Student: What surface of the target does this nanobody cover?

Tutor: A helical stretch and the loops beside it, on a lithostathine-1-beta-like protein from the oyster Saccostrea cucullata. Structures and outcomes here are computed, not measured: each ranking reflects how a structure predictor judges a variant's interface.

Student: Here is the target: MQTKLLFSIGIVFGLSTLTNSKKVCEAGWVPYGDYCYYFSKAIRTFNDAVPSCYGVSAVLVEPNTIAEERWMLLQSVVRGIKNIWIGVTDLLENHTFVYISNGNNVQEAYNNWDKGQPDPGNTEHCVALADEYKGWHDYSCGQKFHFVCKKPKN

And the starting nanobody, numbered sequentially along its chain: QVQLQESGGGLVQAGGSLRLSCAASGSISGIVMYDWDRQAPGKQRELVATIWGSGKTNYADSVKGRFTISRDNAKNTVYLQMNSLKPEDTAVYYCNALQIRRGLGLVRYWGQGTQVTVSS

Here is the predicted structure of the unmutated complex.
Amino acid sequence: MQTKLLFSIGIVFGLSTLTNSKKVCEAGWVPYGDYCYYFSKAIRTFNDAVPSCYGVSAVLVEPNTIAEERWMLLQSVVRGIKNIWIGVTDLLENHTFVYISNGNNVQEAYNNWDKGQPDPGNTEHCVALADEYKGWHDYSCGQKFHFVCKKPKN
Amino acid sequence: QVQLQESGGGLVQAGGSLRLSCAASGSISGIVMYDWDRQAPGKQRELVATIWGSGKTNYADSVKGRFTISRDNAKNTVYLQMNSLKPEDTAVYYCNALQIRRGLGLVRYWGQGTQVTVSS
């Protein structure tokens, strides 16, 4: 592969290694770890927040660690945001909370339910991260909260 | 409303392959997963494969290793690649999608079905 085409391929390969620049986030998105986060300006219901994130090639955030969650809370507080929809719901099967992006049961994964949560009632099917509790509470899906979209760094 | 259009069914000999397609159209925002189900004559409909918005897949044990579900987001199309087909795979295959909708909660949409017949 040392022909002119291989030289072009080698240049592209070498340019790939030379231009293998650090992955960054687009304007308006905040980097943390390997991901980019968008903290919404608008408030929306859960059912509107989910497709809003899909519309920007992201997902409604599903926190994976306490460190990520605390960072998200700090970012929200400095923006005046008290409640953030997260991608957790029992709409698919009542009393079984899952990450909406993959259907995984949150009891078998990272969760940060506030003490006594989720509420055992049948009217609160969506989950928000609330600064007041430093954790997860279920709420009526029709409430309007800010939301956070998450996507991998490009 | 979401409309689902299946294609790619037909007659194939045992050991052969088929690729089913499911094209989604209409108000497709908010679809959180797609399933392929199948129903053989005289049997209950069974789940075959699932693909979630994240790309996570799940398979029935009877097809694991032989069938692959995938999606092309640019074409809003979900595929079921069926390899090493057996006569017991003979069924009508249905595409379906689960959508989270404003004001309605979760709504499931079904395609019309496509026949797959595997001859011995």

One variant makes four replacements: W to S at position 52 in CDR2 and, in CDR3, R to K at 102, G to Y at 103 and L to F at 106. On the target, W52 covers L92 and S101 through G103, R102 forms a salt bridge with D48, G103 grazes N47, and L106 meets L91 and L92. What happens?

Tutor: It ranks worse than the start, and the nanobody cannot be placed reliably. No single replacement can be blamed.

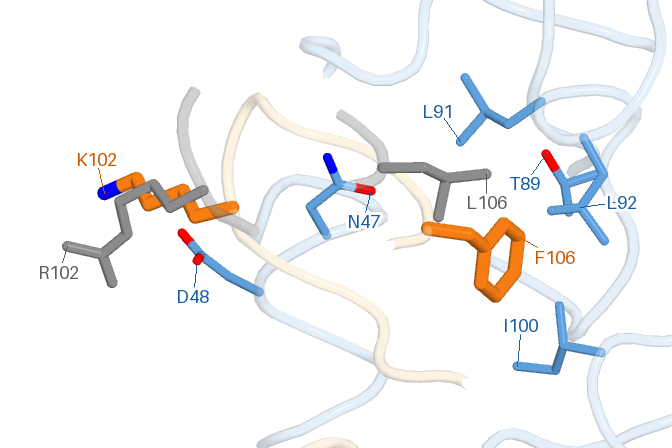
L to F at 106 and R to K at 102 near target D48, L91 and L92, with old side chains gray, new ones orange and target residues blue. The close-ups each come from a single predicted structure, whose polar contacts are dashed; the text follows the consensus of the predictions, so the two can differ.

Student: What about L to G at position 104 in CDR3? That leucine has no consistent target contact.

Tutor: This ranks far better and becomes the current lead. Glycine only brushes target N47, but binder S29 and R102 now reach target P51, while V32 loses target I100. Glycine's flexibility may let the loop settle differently.

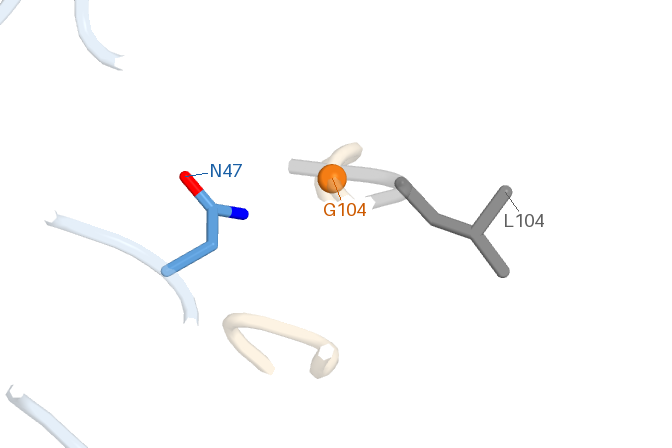
L to G at 104 near target N47, with the old binder laid onto the new pose.

Student: And R to I at position 102, where the arginine now rests against target P51?

Tutor: Far worse, with no dependable placement. Short, branched isoleucine probably cannot supply arginine's reach or polar tip.

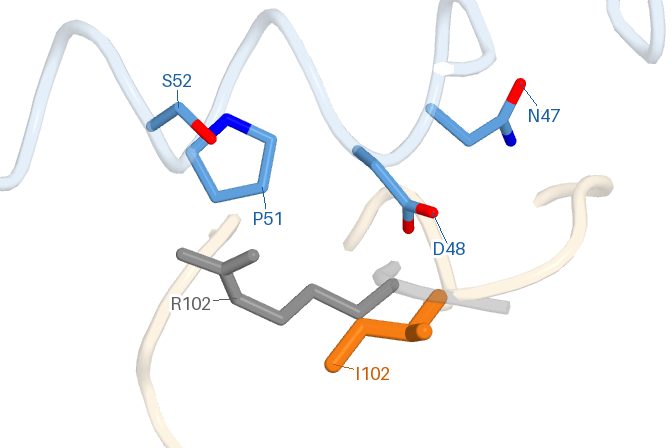
R to I at 102 beside target N47, D48, P51 and S52.

Student: How does W to L at position 52 fare? The tryptophan spans target L92, S101, N102 and G103.

Tutor: It ranks far worse. The nanobody docks differently, with leucine against target D48 and P51. The broad ring may be what holds CDR2 on its original patch.

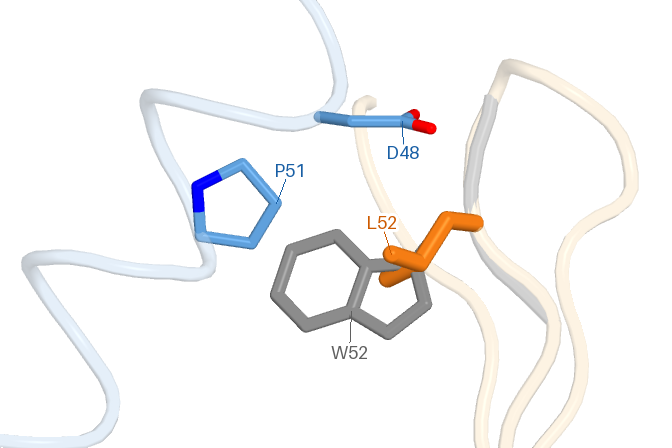
W to L at 52 near target D48 and P51, with the old binder laid onto the new pose.

Student: Suppose that same contact gets a polar residue, W to Q at position 52?

Tutor: The variant falls far below the current lead, and its position is uncertain. Glutamine can hydrogen-bond but, like leucine, lacks the large flat face this patch seems to need.

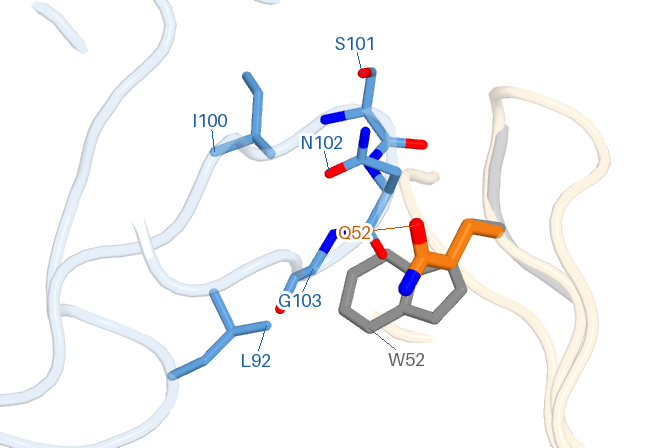
W to Q at 52 near target L92 and I100 through G103, with the variant laid onto the earlier pose.

Student: Next door is G to Y at position 53. The glycine just skims target S101.

Tutor: That ranks far better, so it is carried forward. Tyrosine lies against target Y54 and V59, plausibly covering hydrophobic surface that glycine leaves bare. Binder V32 regains target I100 and R102 bridges to D48, though some contacts go, including S29's hydrogen bond to P51.

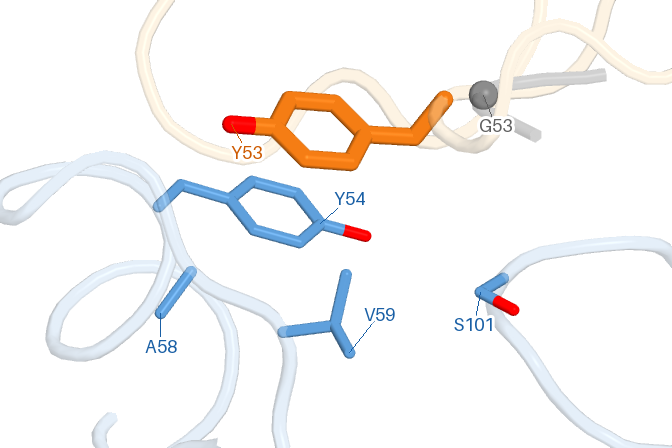
G to Y at 53 among target Y54, A58, V59 and S101.

Student: In CDR1, what does S to A at position 29 do? The serine has only a glancing contact with target P51.

Tutor: The ranking is about the same, and the current lead stays. Alanine grazes P51 too, suggesting the hydroxyl contributes little here.

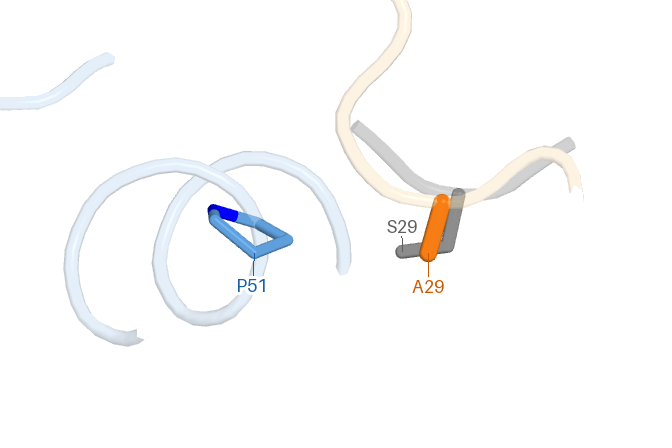
S to A at 29 beside target P51.

Student: Take Y to S at position 53, replacing the ring that meets target Y54 and V59.

Tutor: It ranks far worse, without a trustworthy docking. Serine keeps a hydroxyl, but that apparently cannot substitute for the ring.

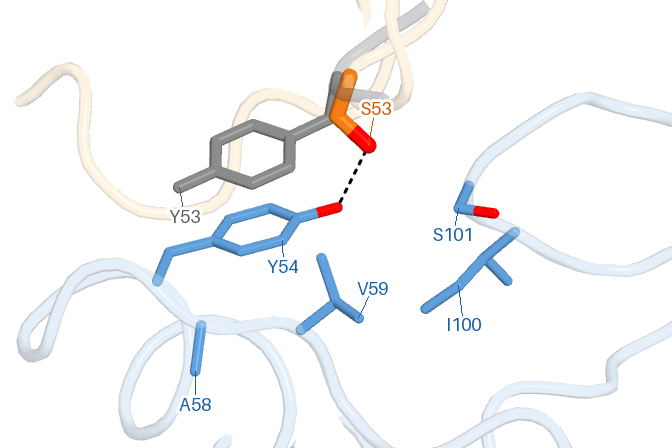
Y to S at 53 near target Y54, V59 and S101.

Student: And Y to L at position 53, offering those same target residues an aliphatic side chain?

Tutor: Far worse again. Leucine still touches both and adds a backbone hydrogen bond to target S101, but binder V32 loses I100 and R102 loses D48. Touching the same neighbours is not enough; ring size or shape probably matters.

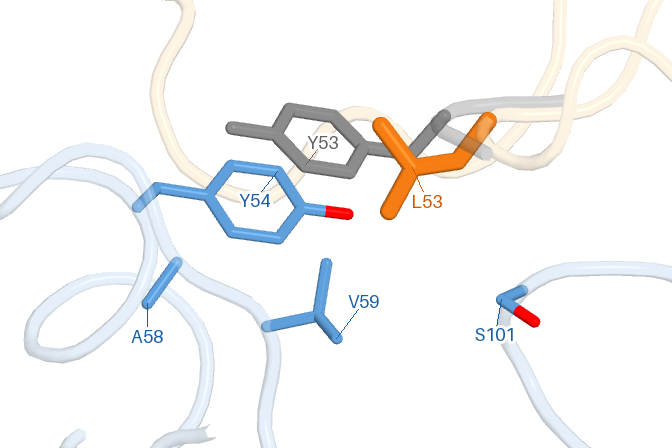
Y to L at 53 among target Y54, A58, V59 and S101.

Student: Another variant combines S to A at position 29, M to K at 33, K to R at 56 and I to F at 100. On the target, S29 grazes P51, M33 grazes L92, K56 meets N102 and hydrogen-bonds to N104, and the binder's I100 touches F46, N47 and V50.

Tutor: It ranks better, and all four enter the current lead. F100 keeps those contacts and also reaches target L91, L92 and I100. R56 adds a hydrogen bond to the N102 backbone, A29 settles against P51, and K33 has no stable partner. Binder R102 trades its D48 salt bridge for a hydrogen bond to the P51 backbone. Fuller hydrophobic packing by F100 is a plausible cause, but only A29 appears alone, where it makes little difference.

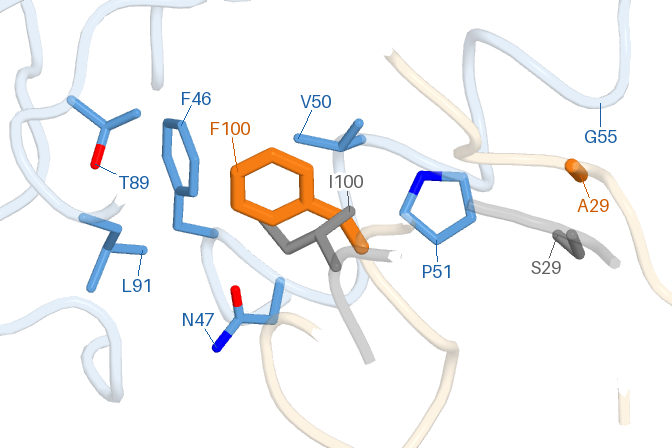
I to F at 100 and S to A at 29 near target F46, N47, V50, P51 and L91.

Student: What of Y to F at position 53? The tyrosine contacts target Y54 and V59, and its backbone now hydrogen-bonds to S101.

Tutor: The two rank about level, so tyrosine stays. Phenylalanine keeps both packing contacts, though not the backbone bond. The ring seems to matter more than the hydroxyl.

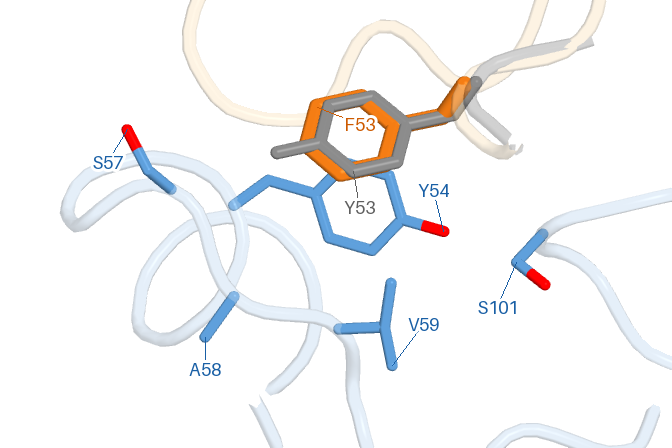
Y to F at 53 among target Y54, V59 and S101.

Student: Then G to L at position 104, restoring the original residue where glycine brushes target N47?

Tutor: This ranks worse. Leucine again finds no lasting contact, binder V32 loses target I100, and R102 hydrogen-bonds to S52 but nears the target's like-charged R44. That fits an indirect effect through loop shape.

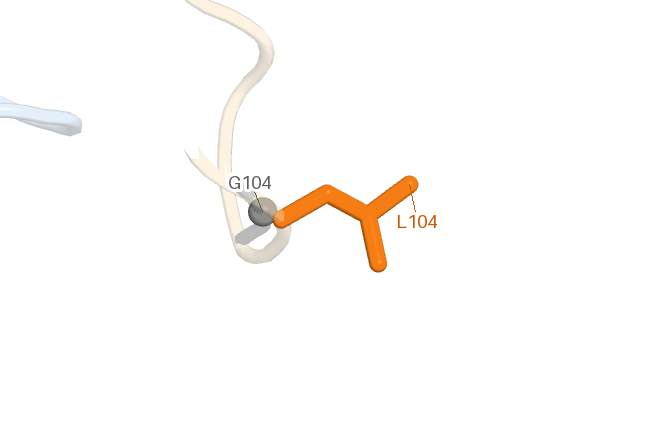
G to L at 104, with no target residue close enough to be drawn.

Student: How about G to P at position 103 in the binder? Its backbone hydrogen-bonds to target D48.

Tutor: The ranking is far worse. Proline holds no contact, and binder Y53 and R102 lose their hydrogen bonds to target S101 and P51. Proline lacks a backbone NH and restricts the chain, either of which could upset this loop.

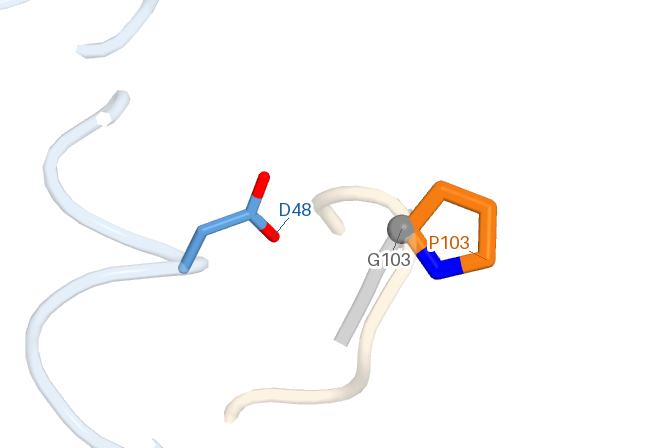
G to P at 103 beside target D48.

Student: Consider V to Y at position 32, W to L at 52, Y to V at 53 and R to F at 102. On the target, V32 touches Y54 and I100, W52 covers L92 and S101 through G103, Y53 meets Y54, V59 and S101, and R102 holds P51.

Tutor: Together they rank far worse, and no reliable complex emerges. Leucine at 52 is damaging by itself in an earlier design, but the shares cannot be separated here.

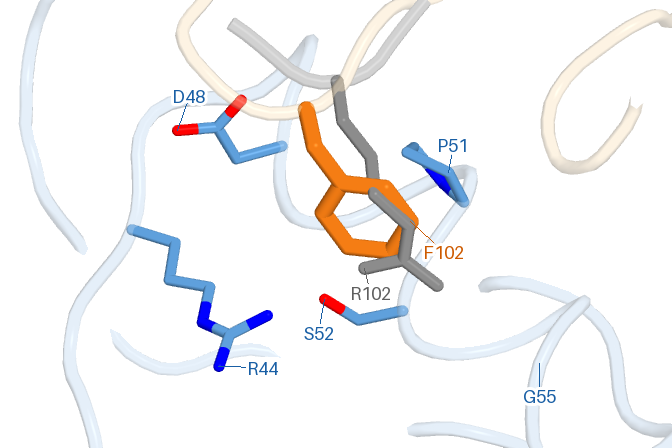
R to F at 102 near target R44, D48, P51 and S52.

Student: And G to A at position 30, V to T at 32, S to G at 54 and L to F at 98? On the target, G30 skims V50, P51 and Y54, V32 touches Y54 and I100, S54 hydrogen-bonds to S101 and meets N102, and L98 touches L92.

Tutor: This set ranks far worse. A30 contacts target Y54, T32 hydrogen-bonds to it, and F98 still meets L92. But G54 only grazes S101, and binder Y53 and R56 lose hydrogen bonds to the same target loop. A loosened CDR2 may be responsible, though no replacement is isolated.

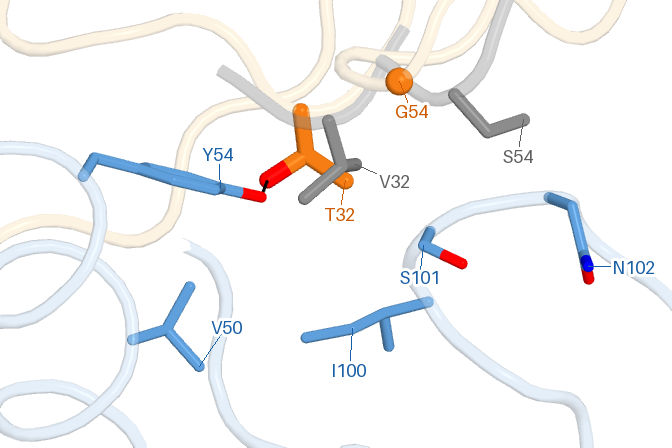
V to T at 32 and S to G at 54 near target V50, Y54, I100, S101 and N102.

Student: Which design comes out best overall?

Tutor: The one carrying A29, K33, Y53, R56, F100 and G104. It ranks far better than the start, with a confidently predicted interface: QVQLQESGGGLVQAGGSLRLSCAASGSIAGIVKYDWDRQAPGKQRELVATIWYSGRTNYADSVKGRFTISRDNAKNTVYLQMNSLKPEDTAVYYCNALQFRRGGGLVRYWGQGTQVTVSS

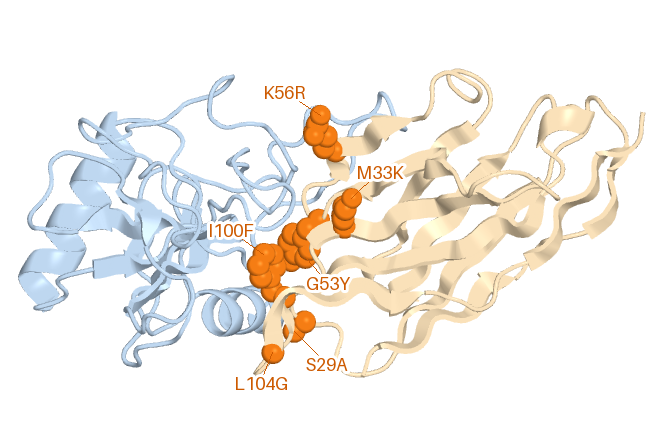
The final complex, target pale blue and binder pale orange, with side chains that differ from the start as orange spheres.

Student: So what does this target want from a binder?

Tutor: In CDR2, the predictions favor tryptophan at 52 over target L92 and S101 through G103, and tyrosine or phenylalanine at 53 against target Y54 and V59. In CDR3, they favor arginine at 102 near target P51 and glycines at 103 and 104. Less certain, because they change only in groups, are hydrophobic F100 between the target's helix and leucines, the hydrogen bonds of S54 and R56, and the nonpolar contacts of V32, L98 and L106. They argue against giving up the rings at 52 or 53, and against isoleucine at 102, proline at 103 or leucine at 104.